The site on this metagenomic tail protein posed a mixed chemical problem: a binder had to cover greasy side chains on a set of strands while also satisfying exposed backbone groups and nearby charges of both signs.

The target sequence was: MMDRKQADRIIALLERIADTYPAREDIQFFTPDTDTVPAGTALTVTFTLRRDFEIVITELYCDTRANCSYYWIFGGVKYELNEVAFSHGKRLREGGDWNIILRISNTGTTDVEVGYYLKGWARRKG

The starting nanobody, numbered sequentially like the target, was: QVQLQESGGGLVQAGGSLRLSCAASGRTISDFNIGWFRQAPGKEREFVAAVTGGDGNTYYADSVKGRFTISRDNAKNTVFLQMNSLKPEDTAVYYCAGDIITGKPYRPSRYYYWGKGTQVTVSS

Structure prediction before any mutation:
């Protein structure tokens, strides 16, 4: 039914899908937490990665609060994201920054409690 | 899939010792940050000790420092918690927890994988 070109394209697509979804042996992670950001200050949260693993981020989240702003740094790049679910995951580059950083700034006059999380999976580099 | 299994719990008199073990099914234990947590009846789960994956740095709660020792034996693929000078207030269910992302080792929320727990009872 399919010609050779169609079959090759389907195989390539299936391999890409399998590579983007966690396999049975992959390690899942989910790091929900809450911190207080005092008035007029900033908080830095660091998630340290294992160099011997490939990391795929599937979700990241940080609460939205009045007079607060935040951004993420990963792969050496700054992202001003409120909430995101990556449809195919965000693969971190090899040999790059070994940390994922969340920075939360509170320019208000009251302390705020901010929830956040990082979710994804890890696979030993092969 | 990753499964953690604790063993070594039991009944011991105050001043005694127990050694808890944590093994990962079919996985290399040194891949994980491994933490021990405990929960007494009516109390929240509290941090006891942790060892990081790879480099093996260790962390202890103030309440157990000097009495408990966490170690990793790669040949046995096991993390141990040696508990000496046990007190009745150490009575709890002890849980082994594992995670791949290094962060706040004292926070239970930072660990994705959890064992079912092992009972430790210290009689006076």

All structures and binding effects described here were computed, and however reasonable they look, none was measured.

At the start, the binder's CDR3 made most of the contacts. Its I100 and I101 lay against a hydrophobic patch including the target's I27, F29, F47 and F53, while its K104 and R107 paired with the target's D33 and D35. CDR1 reached the target's E25, R50 and R124.

The first variant combined R110W and Y112E in CDR3 and was predicted to bind more tightly than the start. R110 had touched the target's T31 and formed a salt bridge with D33. The tryptophan kept T31, hydrogen-bonded to D33 and extended onto V45 and F47. The glutamate only grazed the target's Q28, F29 and F30, where the tyrosine had packed. The indole's wider hydrophobic coverage was a plausible source of the gain, though neither substitution was tried alone. Both were carried forward as the running best.

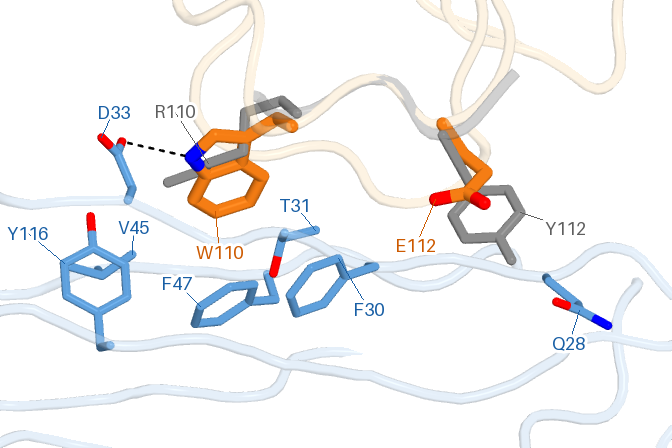
R110W and Y112E near the target's Q28, F30, T31, D33, V45 and F47, with old side chains gray, new ones orange and target residues blue. These views use one predicted model apiece and draw its polar contacts as dashes; the text counts only contacts that most of the models share.

I100F, in CDR3, left predicted binding about the same. The isoleucine had packed against the target's I27, F29 and F53, and the ring added R50, I55 and A122. Small losses elsewhere, including the hydrogen bond from the binder's S30 to the target's R50, may have offset this. It was not kept.

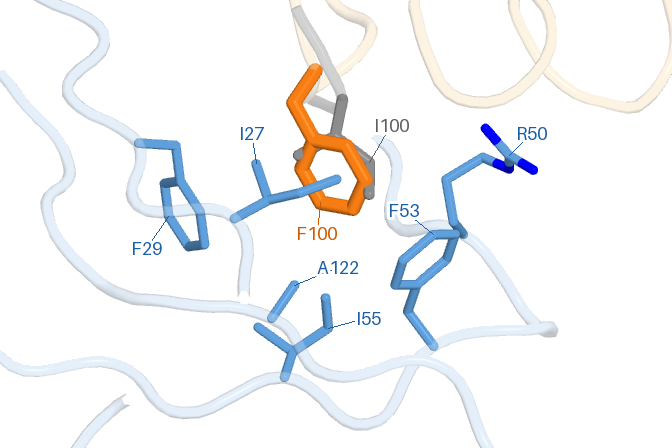
I100F among the target's I27, F29, R50, F53, I55 and A122.

With R27Y in CDR1 and K104F in CDR3, the nanobody was expected to be a far weaker binder than the running best. R27 had hydrogen-bonded to the backbone of the target's E25, while K104 had paired with D33 and D35 and hydrogen-bonded to Y116. No reliable pose emerged. Both substitutions removed positive charge near acidic residues, so either could have been responsible.

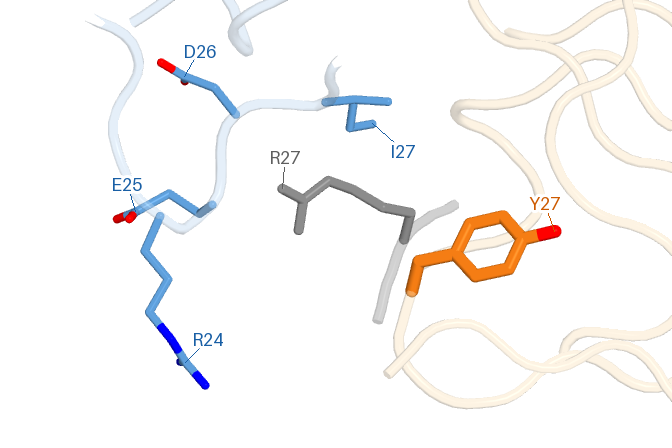
R27Y beside the target's R24, E25, D26 and I27.

K104R alone made no appreciable difference to predicted binding. Arginine reproduced the lysine's interactions with the target's D33, D35 and Y116, and added packing on V45. Either cation apparently served, and the lysine stayed.

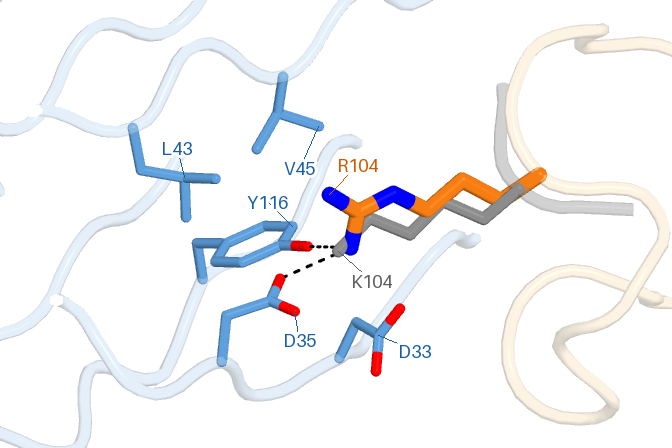
K104R with the target's D33, D35, V45 and Y116.

In CDR2, G54Y was expected to bind about as well as the running best. The glycine had scarcely reached the target's R50, whereas the tyrosine lay against R50 and R51 and hydrogen-bonded to R51. These loop contacts brought no evident benefit, and the substitution was dropped.

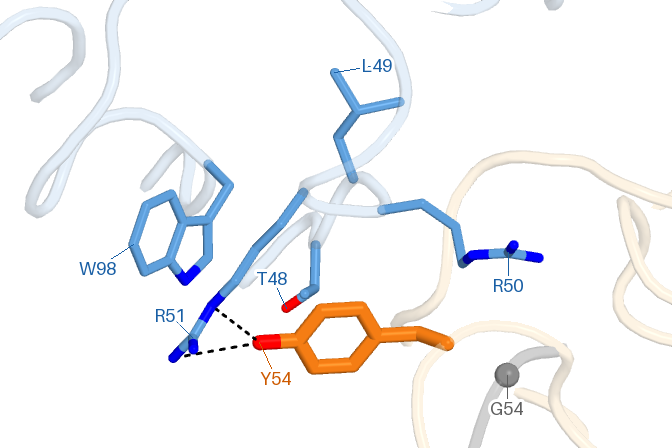
G54Y next to the target's R50 and R51.

Pairing R27N with K104Y gave a variant predicted to bind far more weakly, and it could not be placed on the target with confidence. Both new side chains could donate hydrogen bonds, but neither could replace the charge that had faced the target's E25 or its D33 and D35. Again the two effects could not be separated.

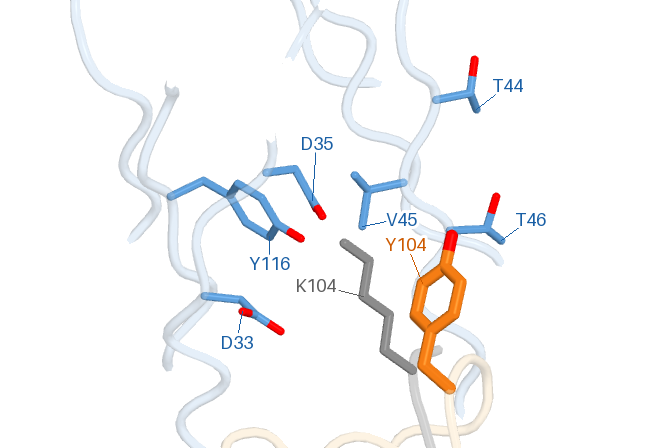
K104Y near the target's D33, D35, V45 and Y116.

I101Y with Y113F, both in CDR3, was also expected to be a much weaker binder. I101 had sat against the target's F29, T31 and F47, while Y113 had packed on I27 and hydrogen-bonded to the backbone of Q28. Without a dependable pose, the cause was uncertain: tyrosine may have been too bulky at 101, or the hydroxyl at 113 may have been needed.

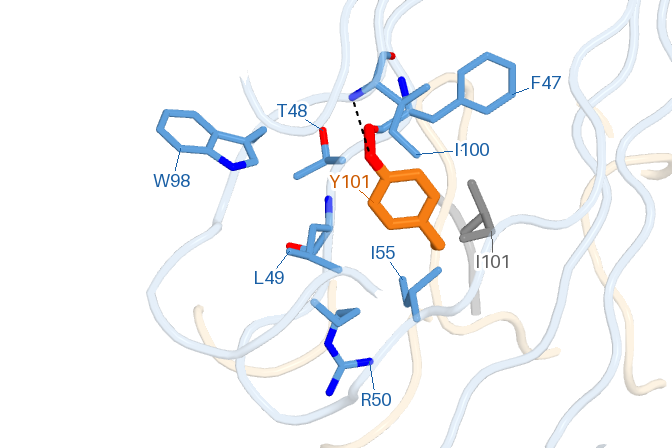
I101Y near the target's F47, T48, L49, R50 and I55.

Predicted binding was essentially unchanged by G53D in CDR2 together with S109Q in CDR3. The aspartate formed a salt bridge with the target's R50, which the glycine had only brushed. The glutamine exchanged the serine's hydrogen bond to the backbone of the target's P32 for one to D33. The new polar contacts may only have repaid the cost of displacing water, and neither substitution was retained.

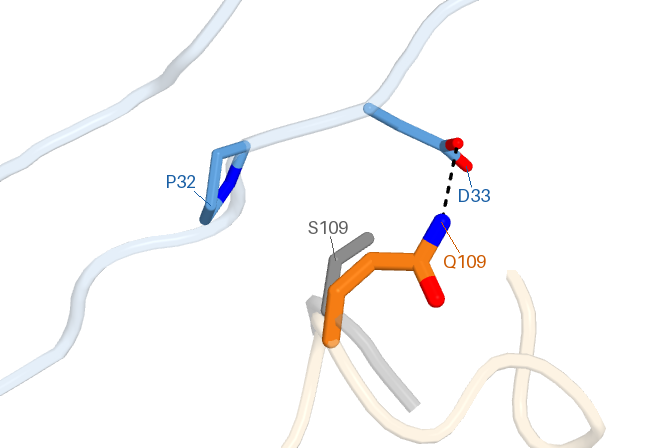
S109Q beside the target's P32 and D33.

K104N on its own was predicted to bind far more weakly, and no trustworthy pose was found. Asparagine is neutral and too short to reach as lysine had to the target's D33, D35 and Y116. This isolated position 104 and suggested that it needed a long, positive side chain. That fitted the tolerance of arginine and could by itself explain the earlier results with phenylalanine and tyrosine.

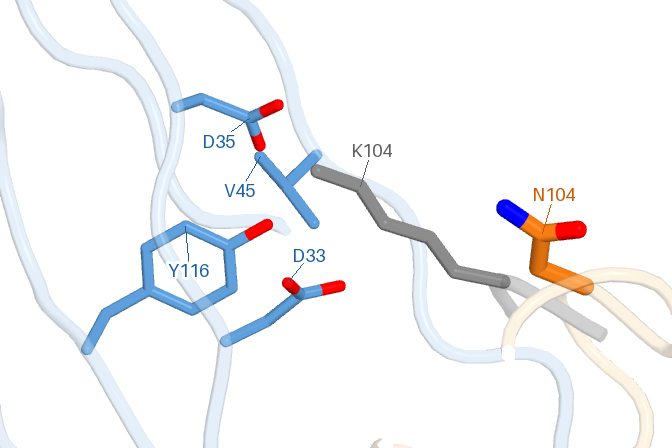
K104N with the target's D33, D35, V45 and Y116.

The variant carrying S109K and E112Q was expected to be a weaker binder. The lysine gave up the serine's packing and backbone hydrogen bond at the target's P32, and formed no salt bridge with nearby D33. The glutamine gained packing on the target's F29. The uncompensated loss at 109 was a possible cause, though it was not isolated.

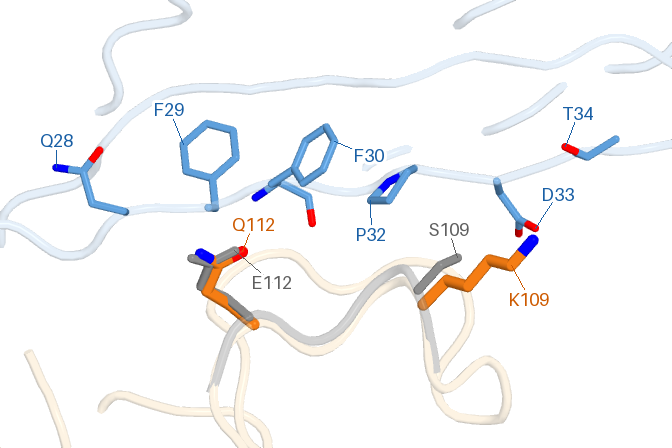
S109K and E112Q along the target's Q28, F29, F30, P32, D33 and T34.

D31N in CDR1, combined with S109T, was likewise predicted to bind more weakly. Threonine preserved the serine's contacts with the target's P32. Asparagine replaced an unfavorable approach to the target's D52 with a hydrogen bond, but lost the salt bridge to R124, and the binder's positions 30 and 31 both lost their hydrogen bonds to R50. I would suspect these CDR1 losses more than the threonine.

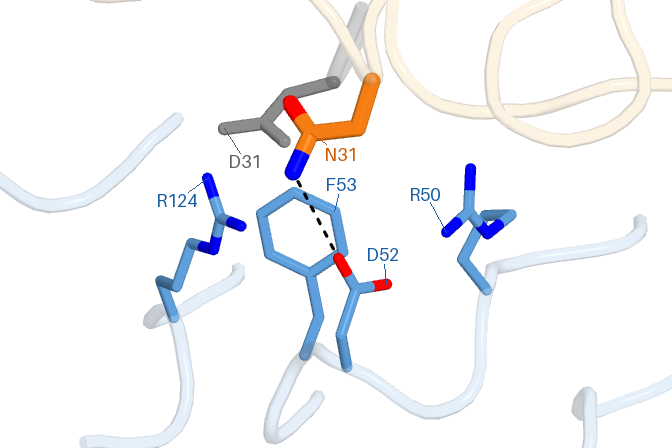
D31N among the target's R50, D52, F53 and R124.

Weaker binding was also predicted for W110M with E112L. Methionine still touched the target's T31, D33 and F47, but lacked the tryptophan's reach to V45 and its hydrogen bond to D33. Leucine packed on the target's Q28 and F29 more than glutamate had, yet did not rescue the pair. This was consistent with the indole mattering more than packing at 112.

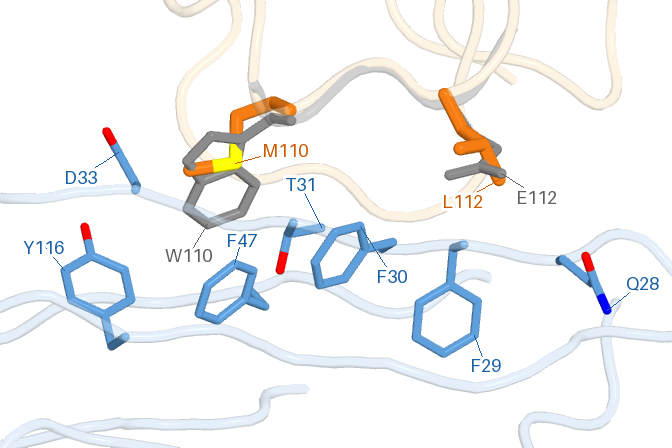
W110M and E112L against the target's Q28, F29, F30, T31, D33 and F47.

I101V, the removal of a single methylene, was expected to give a stronger binder and became the running best. Valine kept the target's F29 and F47 but no longer touched T31. The contacts did not explain the gain, although a tight space would fit both this result and the earlier one with tyrosine.

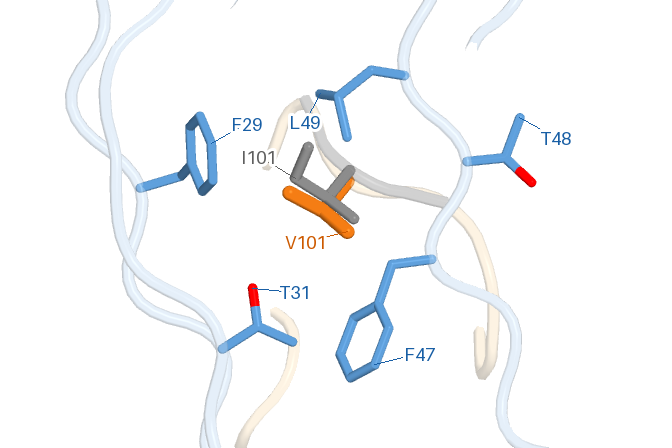
I101V beside the target's F29, T31 and F47.

On that background, G54S with I100F was predicted to bind more tightly still, and both were carried forward. Serine packed on the target's R50, which glycine had hardly met. Where isoleucine now touched only the target's I27 and F29, phenylalanine also reached L49, R50, F53, I55 and A122, and the neighboring V101 gained the target's L118. Since I100F had been neutral earlier, the valine may have made room for the ring, or the serine may have contributed.

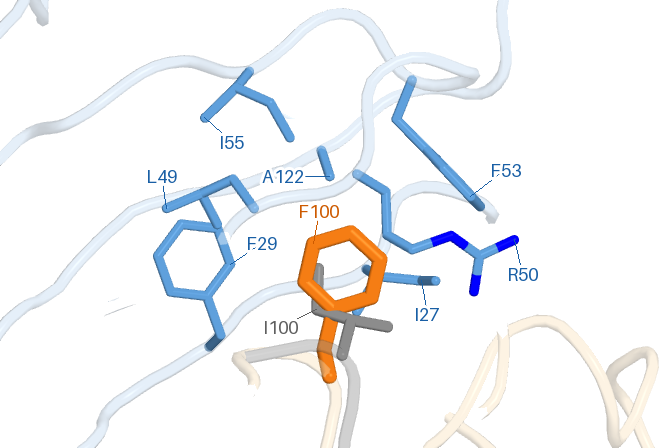
I100F among the target's I27, F29, L49, R50, F53, I55 and A122.

Adding K104R and P105L in CDR3 gave a variant expected to be a weaker binder. Arginine again kept the target's D33, D35 and Y116, and neither proline nor leucine at 105 made lasting contact with the target. Because K104R had been neutral before, the likelier cause was the loss of a proline that helped hold the loop in shape.

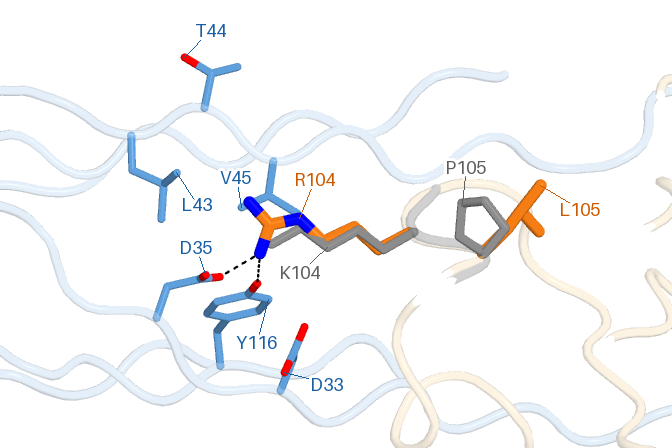
K104R and P105L near the target's D33, D35, V45 and Y116.

The best design overall therefore carried G54S, I100F, I101V, R110W and Y112E. It had a confidently modelled interface and was predicted to bind far more tightly than the start.

Its sequence was: QVQLQESGGGLVQAGGSLRLSCAASGRTISDFNIGWFRQAPGKEREFVAAVTGSDGNTYYADSVKGRFTISRDNAKNTVFLQMNSLKPEDTAVYYCAGDFVTGKPYRPSWYEYWGKGTQVTVSS

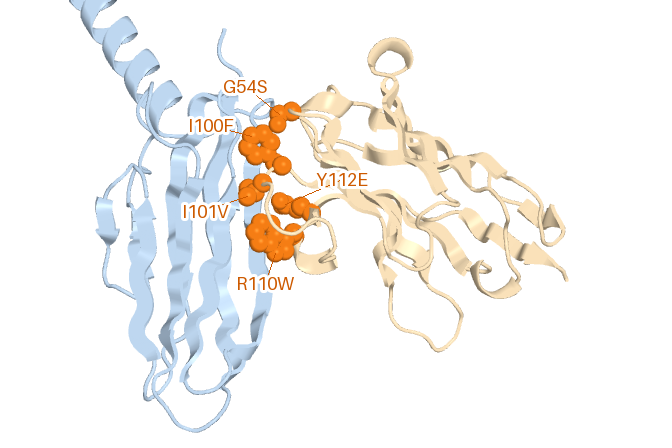
The final complex, with the target pale blue, the binder pale orange and the side chains that differ from the start as orange spheres.

Taken together, the predictions favored a CDR3 that covered the target's hydrophobic strands while pairing with its aspartates. The clearest requirement was lysine or arginine at binder position 104, facing the target's D33 and D35 alongside the binder's R107. They favored a small branched side chain at 101 against the target's F29 and F47 and, in combinations, phenylalanine at 100 and tryptophan at 110. The best design also retained the binder's R27, S109 and Y113 for hydrogen bonds to target backbone, D31 for the target's R124, and P105, perhaps for loop shape. The predictions argued most strongly against a neutral residue at 104 and, less directly, against bulk at 101 or removing the charge at 31. Extra contacts from CDR2 to the target's R50 loop were not enough in themselves to improve predicted binding.